# Design review of a nanobody against an Inquilinus RelE/ParE toxin

The target was a type II toxin-antitoxin system RelE/ParE family toxin from Inquilinus.

Target sequence: MPPAQQNLAEIVGYIATDNSVAVAYEVHGEITGQVDHLRDNPYLGRLGRIRGTRELVINRTPYIAAYRIVGDVVQVIRVQHGAQRWPRRF

Starting nanobody: QVQLQESGGGLVQPGGSLRLSCAASGSVRSIRDGGWYRQAPGKQRELVAAIFMGGLTLYADSVKGRFTISRDNAKNTVYLQMNSLKPEDTAVYYCTAGLTSSTRLYWGQGTQVTVSS

Predicted starting complex, target first:
């Protein structure tokens, strides 16, 4: 998923500049590791703010992953800081 | 079971170069991200470099411009090219990797790099 991958790269780059490269690496690992769990447990996230989506709160970080389930495939749409304003549609 | 095997450490003179390799073996589909930490005696472990699936790389300020992290996805291997080595680079270097099928961060056993006259 290019948009979510680009979004994640932006977050990592921001943290590396604003905090440290070590924190950026750790946060990346938390996000990607927890999102990987959705493959086997697609309903782990709560119902999302946007219709047809779900949200996974990424523990130990301030981030939330928005995703949808299409058949037996989980599509991660966006990773975003929980305090940021969400778009009305994806 | 997954194991990380480091190689390429050793003794080198100041200004010299070494290339560290970290091969992942076992039940490995692909490396999602890779990193190198180092720890010198009496100091805290620090991240030296990281590489992610999209090709993004990160470096500690102390090594930027001298070290290059890279990966070979076909071999499930991460590399650290270390140029212009200084005595301050002396440490045990640990490879880390996140794999696409796991939330676990895997660690190698470490390889000694010594930069001394």
């Amino acid at each position: 998923m290019p948009p979510a991958q680009q979004n994640l790269a932006e977050i990592v780059g921001y943290i590396a500049t604003d905090n440290s490269v070590a924190v950026a690496y750790e946060v990346h690992g938390e996000i990607t590791g927890q999102v990987d769990h959705l493959r086997d447990n697609p309903y782990l996230g709560r119902l999302g703010r946007i219709r047809g989506t779900r949200e996974l709160v990424i523990n130990r970080t301030p981030y939330i992953a928005a995703y949808r389930i299409v058949g037996d495939v989980v599509q991660v749409i966006r990773v975003q800081h929980g305090a940021q304003r969400w778009p009305r549609r994806f | 079971q997954v194991q990380l095997q480091e190689s390429g450490g050793g003794l080198v003179q100041p200004g010299g170069s070494l290339r560290l390799s970290c091969a992942a073996s076992g039940s490995v589909r692909s490396i999602r991200d890779g990193g190198w930490y180092r720890q010198a005696p009496g100091k805290q472990r620090e991240l030296v470099a990281a590489i992610f699936m999209g090709g993004l790389t990160l470096y500690a300020d102390s090594v930027k411009g001298r070290f290059t992290i890279s990966r070979d996805n076909a071999k499930n291997t991460v590399y650290l090219q270390m140029n212009s080595l200084k005595p301050e680079d002396t440490a045990v270097y640990y490879c880390t990797a996140g794999l696409t099928s796991s939330t676990r961060l895997y660690w190698g056993q470490g390889t000694q790099v010594t930069v001394s006259s």

All structures and binding outcomes here were computed predictions, not measurements.

## Arg32Thr/Ser101Asp

In the binder, Arg32 of CDR1 formed a salt bridge with target Asp36 and both packed against and hydrogen-bonded to target Thr32. Ser101 of CDR3 grazed target Arg39. The variant ranked far worse than the start and could not be placed reliably. Losing the salt bridge while adding an acid nearby may have contributed.

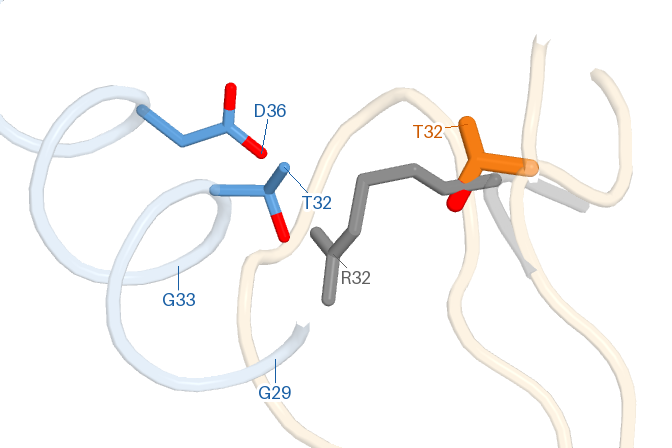
Arg32Thr overlaid on the earlier pose, with the old side chain gray, the new one orange, and target Gly29, Thr32, Gly33 and Asp36 blue. In every panel, a dashed line is a polar contact in that particular model; the discussion ignores those that don't recur across predictions.

## Gly35Ser/Thr100Tyr

The backbone of Gly35 in CDR1 hydrogen-bonded to target Tyr25, while Thr100 in CDR3 brushed target Asp36. These edits were predicted to diminish binding. No dependable pose emerged, though a side chain at 35 might have crowded the target's tyrosine.

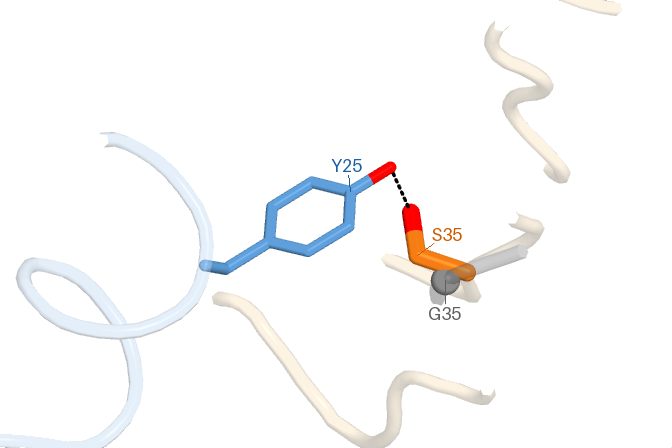
Gly35Ser beside target Tyr25.

## Asp33Ile/Ser101Thr

Asp33 in CDR1 packed against and hydrogen-bonded to target Tyr25 and His28, and Ser101 lightly touched target Arg39. This variant ranked worse, leaving the start as the best design so far. Its placement was uncertain, but isoleucine's side chain could not have supplied hydrogen bonds.

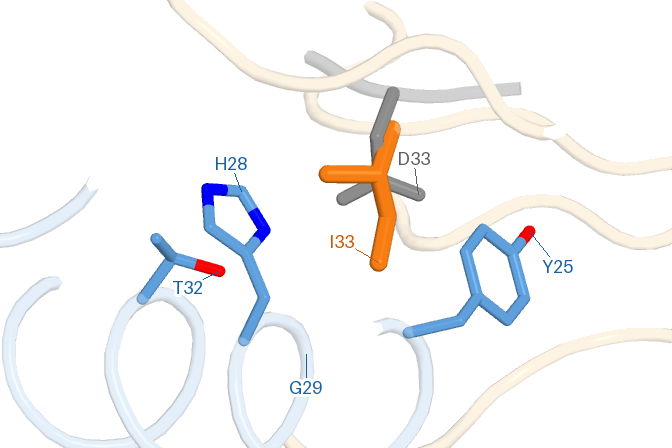
Asp33Ile with target Tyr25, His28, Gly29 and Thr32.

## Gly98His

Gly98 in CDR3 had no steady contact with the target. Histidine was predicted to boost binding and was carried forward. Its ring lay against target Tyr25 and Gly29, probably filling space left open by that helical glycine. Binder Arg32 gained a hydrogen bond to the target's Gly29 backbone, while Asp33 lost its bond to target Tyr25 and Leu58 left target Ala16.

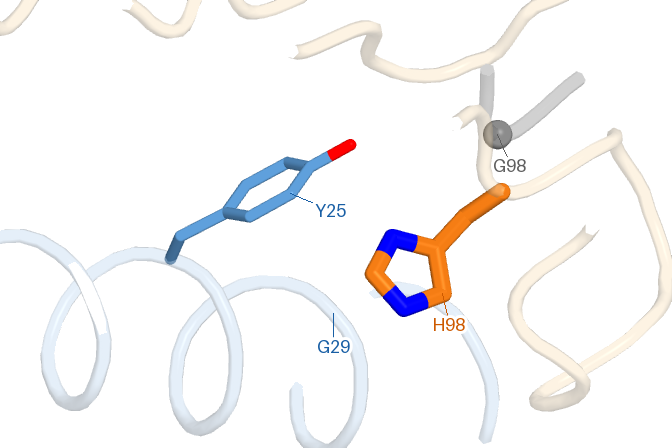
Gly98His with target Tyr25 and Gly29.

## Met53Ser

Met53 in CDR2 only grazed target Gln5. The edit was predicted to be neutral and was not kept. Serine found no steady partner, suggesting that neither side chain contributed much in this setting.

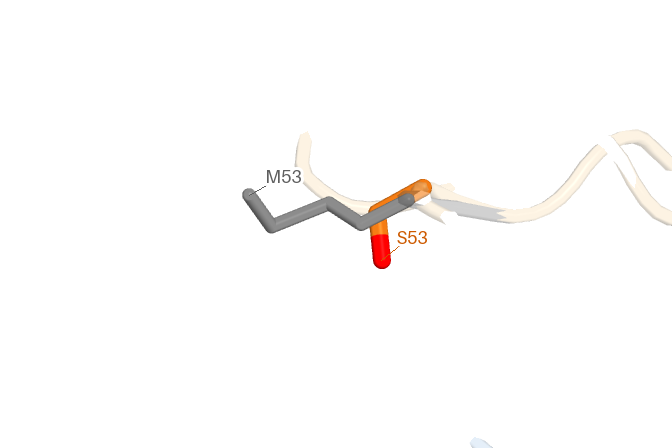
Met53Ser, with no target residue close enough to draw.

## Asp33Tyr/Gly54Arg

Asp33 now rested against target Tyr25, and Gly54 in CDR2 brushed target Gln5. By the model, the variant was far less likely to bind. It had no reliable pose, so crowding by either larger side chain remained a guess.

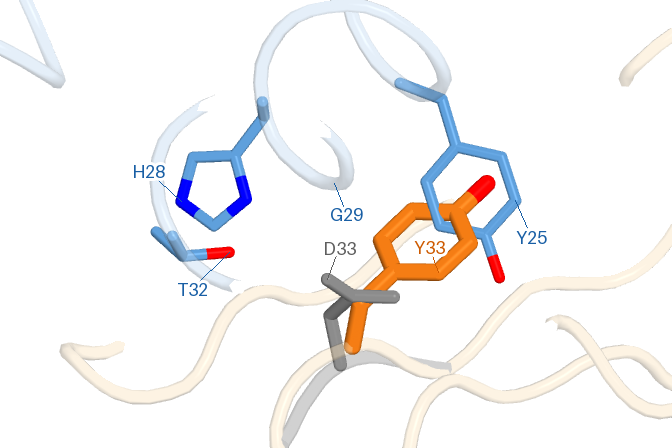
Asp33Tyr overlaid on the earlier pose, with target Tyr25, His28, Gly29 and Thr32.

## Leu56Lys/Thr103Pro

Leu56 in CDR2 covered target Ala9 and Val12, and Thr103 in CDR3 sat against target Gly33. The pair ranked far worse. Lysine met target Gly13 instead, and proline only skimmed target Gly33 and Asp36. A charge probably suited the nonpolar patch poorly, and proline may have distorted the loop.

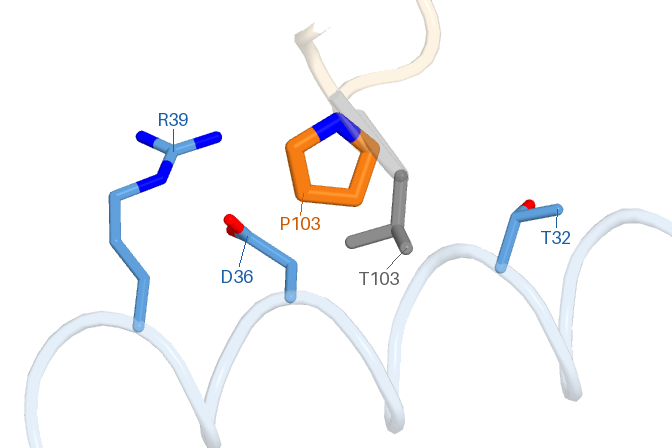
Thr103Pro with target Thr32, Asp36 and Arg39, the old binder overlaid on the new pose.

## Ala97Leu/Ser101Ala

In CDR3, Ala97 grazed target Tyr25, while Ser101 now hydrogen-bonded to target Asp36 through both backbone and side chain. The ranking was essentially unchanged, and neither edit was kept. Leucine remained peripheral and alanine retained the backbone bond, suggesting that the serine hydroxyl was dispensable.

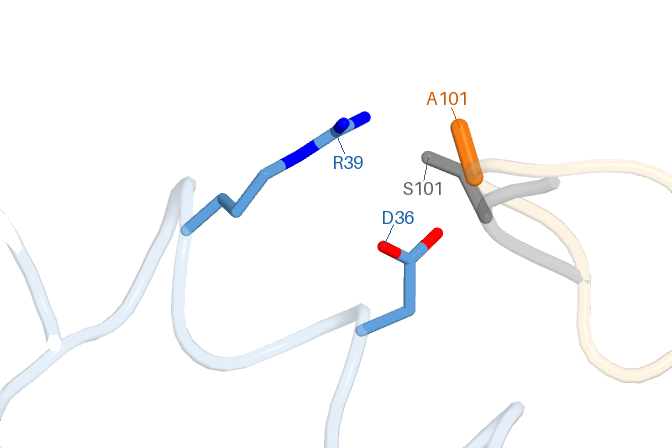
Ser101Ala with target Asp36 and Arg39.

## Gly35Lys/Leu56Val

Gly35 offered its backbone to target Tyr25, and Leu56 contacted target Ala9 and Val12. Together the edits were predicted to be strongly deleterious. No trustworthy complex resulted; lysine may have been too large, or valine too short.

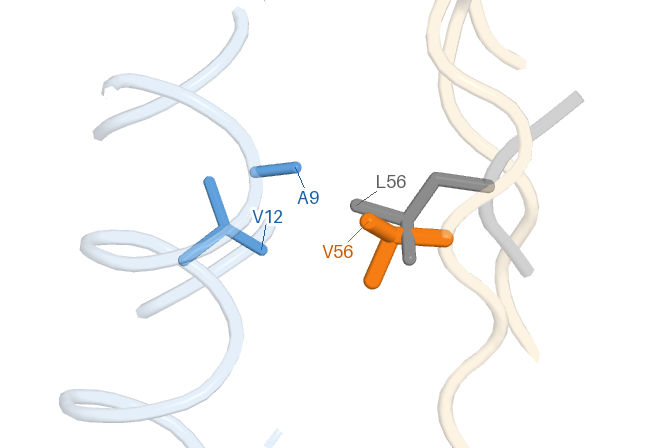
Leu56Val with target Ala9 and Val12.

## Gly34Asp

Gly34 in CDR1 made only glancing contact with target Tyr25. Aspartate ranked worse. It touched that tyrosine just as lightly, and binder Asp33 regained a hydrogen bond to it, but Gly35 lost its backbone bond. The loop's shape may have depended on glycine at 34.

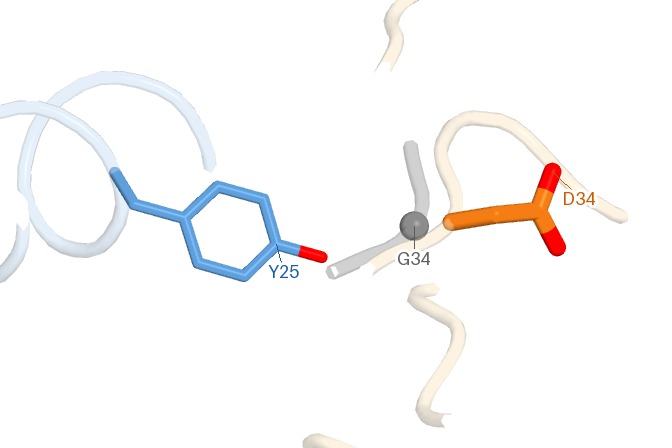
Gly34Asp beside target Tyr25.

## Phe52Tyr/Thr103Glu

Phe52 in CDR2 nestled among target Val12, Tyr25 and His28, and Thr103 touched target Gly33. The model made this variant less likely to bind. Tyrosine kept the packing and hydrogen-bonded to the target's Tyr25 backbone. Glutamate packed against target Gly33, Gln34 and His37, hydrogen-bonded to that histidine and formed a salt bridge with target Arg60. Repulsion from nearby target Glu30, or the cost of burying polar groups, may have outweighed these gains.

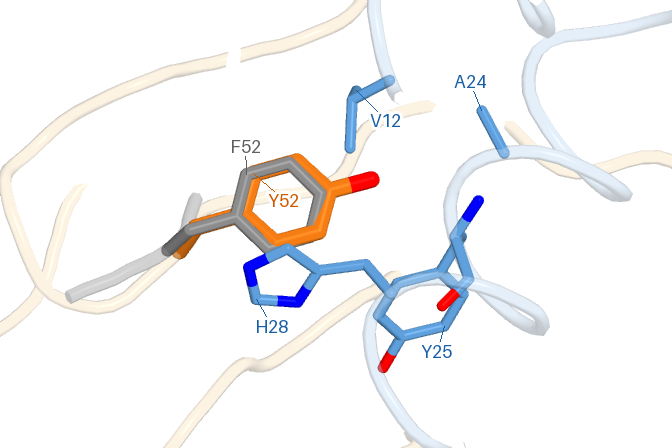
Phe52Tyr with target Val12, Ala24, Tyr25 and His28.

## Leu58Asp/Thr103His

Leu58 in CDR2 lay across target Val12 and Val21, with Thr103 against target Gly33. The edits were predicted to diminish binding. Histidine preserved the glycine contact, but aspartate lost target Val12, and binder Arg32 lost its bond to target Gly29. A carboxylate was probably a poor partner for valines.

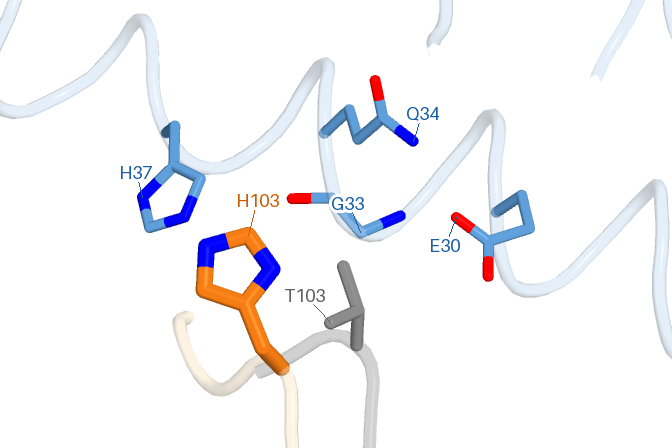
Thr103His with target Glu30, Gly33, Gln34 and His37.

## Phe52Leu/Gly55Trp

Phe52 contacted target Val12, Tyr25 and His28, whereas Gly55, also in CDR2, had no steady partner. The variant ranked better, and both edits joined Gly98His in the best design so far. Leucine kept the same partners, and tryptophan reached target Met1. Binder Arg32 regained its salt bridge to target Asp36 and Met53 met target His28, though Asp33 stopped packing against target Tyr25. A better fit at 52 and wider coverage from 55 could both have helped.

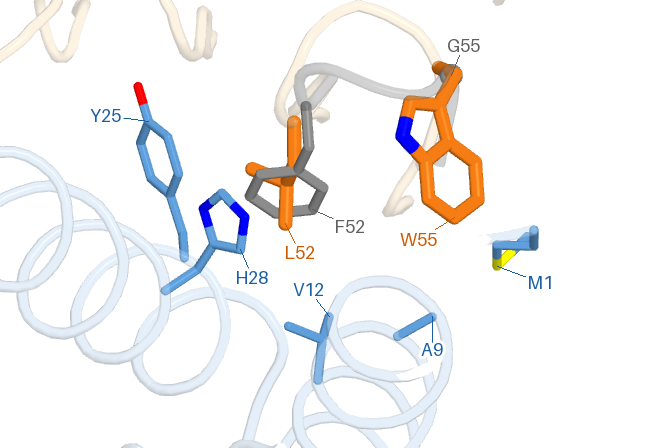
Phe52Leu/Gly55Trp with target Met1, Ala9, Val12, Tyr25 and His28.

## Arg32Asn/Met53Ser

Arg32 hydrogen-bonded to the target's Thr32 and Gly29 backbone and paired with its Asp36, while Met53 leaned on target His28. The combination was predicted to be beneficial and was carried forward. Asparagine kept only the bond to target Thr32, and serine hydrogen-bonded to target His28. Binder Asp33 returned to target Tyr25, and Trp55 gained target Gln5. Shorter polar side chains may have allowed closer seating. Met53Ser had been neutral earlier, so any benefit from it apparently depended on its surroundings.

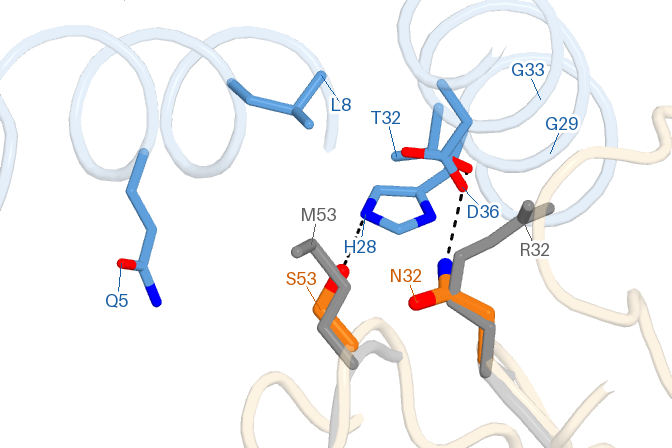
Arg32Asn/Met53Ser with target Gln5, Leu8, His28, Gly29, Thr32, Gly33 and Asp36.

## Asp33Tyr/Thr103Ser

Asp33 touched target Tyr25 and hydrogen-bonded to target His28, and Thr103 lay against target Glu30 and Gly33. This variant ranked far worse. Tyrosine packed against target His28 and Thr32, binder Asn32 lost its hydrogen bond, and serine scarcely reached target Gly33. Binder Trp55 and Thr96 also lost contacts, suggesting a wider disturbance, perhaps from the bulky ring.

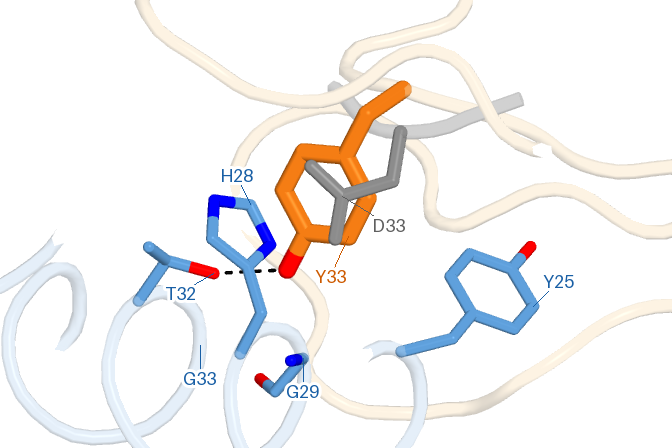
Asp33Tyr with target Tyr25, His28, Gly29, Thr32 and Gly33.

## Asn32Thr/Leu52Arg

Asn32 hydrogen-bonded to target Thr32, and Leu52 sat among target Val12, Tyr25 and His28. Binding became far less likely, by the model. The pose was unresolved, but forcing a charge into a largely nonpolar site was a plausible cause.

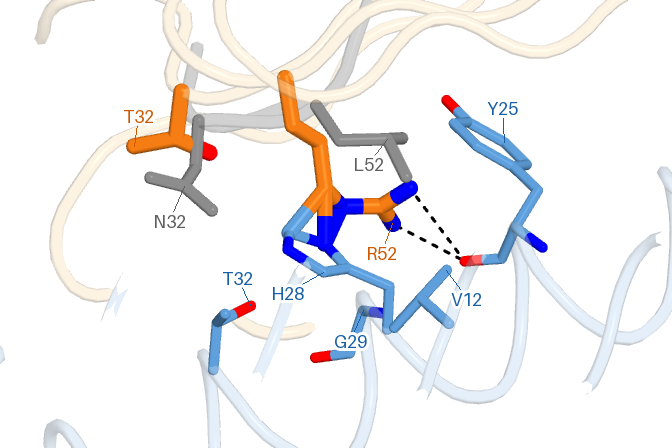
Asn32Thr/Leu52Arg with target Val12, Tyr25, His28, Gly29 and Thr32.

## Leu52Phe

This edit restored the original phenylalanine where Leu52 touched target Val12, Tyr25 and His28. It was predicted to diminish binding sharply. The ring kept those partners and added target Ala24, while binder Leu58 lost target Val12 and Ala24. In this background, leucine probably left more room for its neighbor to pack.

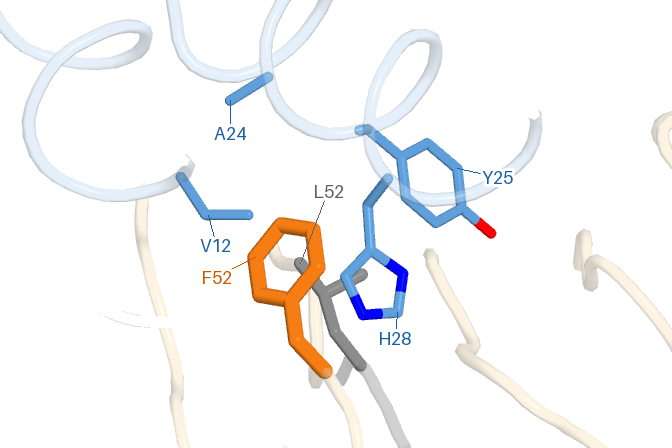
Leu52Phe with target Val12, Ala24, Tyr25 and His28.

## Trp55Ser/Ser102Ile

Trp55 spanned target Met1, Gln5 and Ala9, and Ser102 in CDR3 skimmed target Gly29 and Gly33. The pair ranked worse. Neither new residue made steady contact, and gains at binder Asp33, Ser53 and Leu58 apparently failed to replace the broad indole surface.

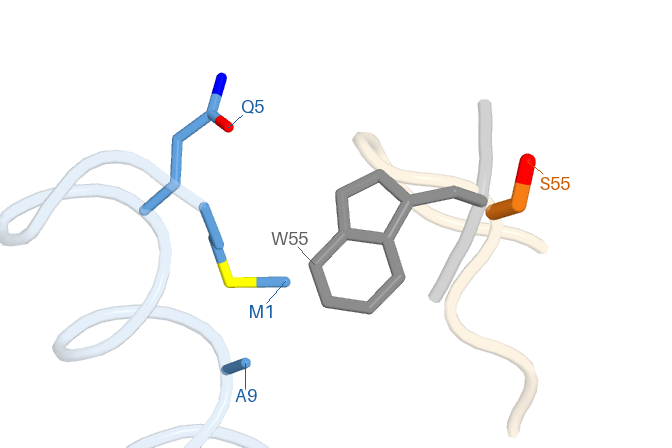
Trp55Ser with target Met1, Gln5 and Ala9.

## Asn32Tyr/Leu52Phe

Asn32 bonded to target Thr32, while Leu52 contacted target Val12, Tyr25 and His28. The edits were predicted to be strongly deleterious. Tyrosine packed against target Thr32 and Asp36 and hydrogen-bonded to the latter, and phenylalanine kept leucine's partners. However, binder Ser53, Trp55 and Leu58 lost interactions with target His28, Gln5 and Val12, respectively. Given its effect alone, Leu52Phe could have accounted for the drop.

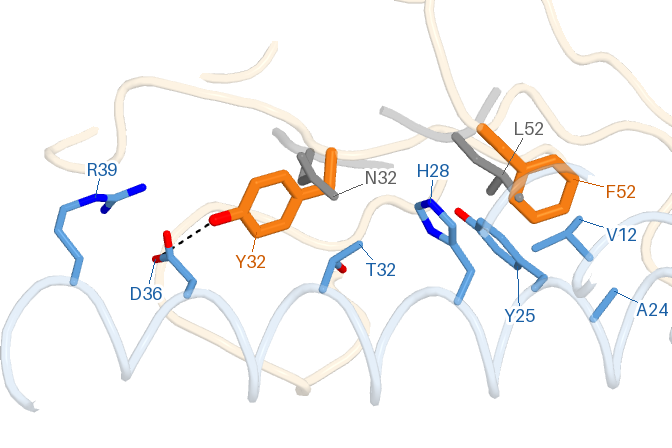
Asn32Tyr/Leu52Phe with target Val12, Ala24, Tyr25, His28, Thr32, Asp36 and Arg39.

## Arg32Asn/Phe52Leu/Met53Ser/Gly55Trp/Gly98His

The best design overall carried these edits. It ranked far better than the start, and its interface was predicted with confidence.

Final nanobody: QVQLQESGGGLVQPGGSLRLSCAASGSVRSINDGGWYRQAPGKQRELVAAILSGWLTLYADSVKGRFTISRDNAKNTVYLQMNSLKPEDTAVYYCTAHLTSSTRLYWGQGTQVTVSS

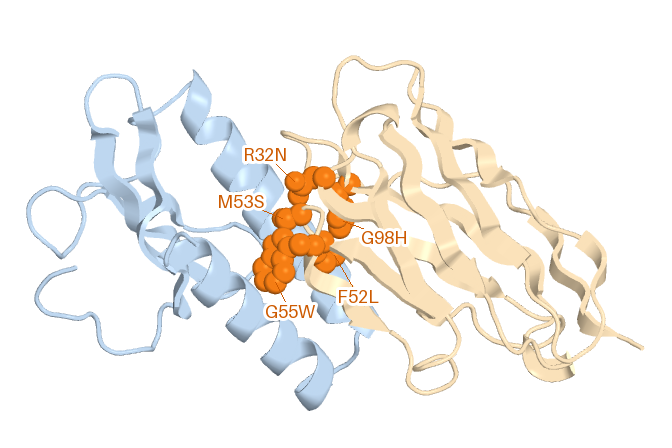
The final complex, with the target pale blue, the binder pale orange and side chains that differ from the start as orange spheres.

## What the predictions favored

The modeled interface centered on target Tyr25. Binder Asp33, Tyr37, Leu47, Ala50, Leu52, His98 and Leu105 surrounded it, while Gly35 and Thr96 supplied hydrogen bonds. Single edits supported histidine over glycine at 98, leucine over phenylalanine at 52, and glycine over aspartate at 34.

The target's nonpolar patch of Ala9, Val12, Val21 and Ala24 appeared to suit leucines at binder 56 and 58, with a large aromatic at 55 extending toward target Met1. Near target His28 and Thr32, the predictions favored short hydrogen-bonding side chains at binder 32, 33 and 53. These preferences came from paired edits and were less certain.

The changes to avoid, on similarly paired evidence, were bulky or nonpolar residues at 33, side chains at 35, and charges at 52, 56 or 58. Every variant replacing binder Thr103 also ranked worse. Added salt bridges or hydrogen bonds did not ensure better predicted binding, which seemed to depend more on side chains fitting without displacing their neighbors.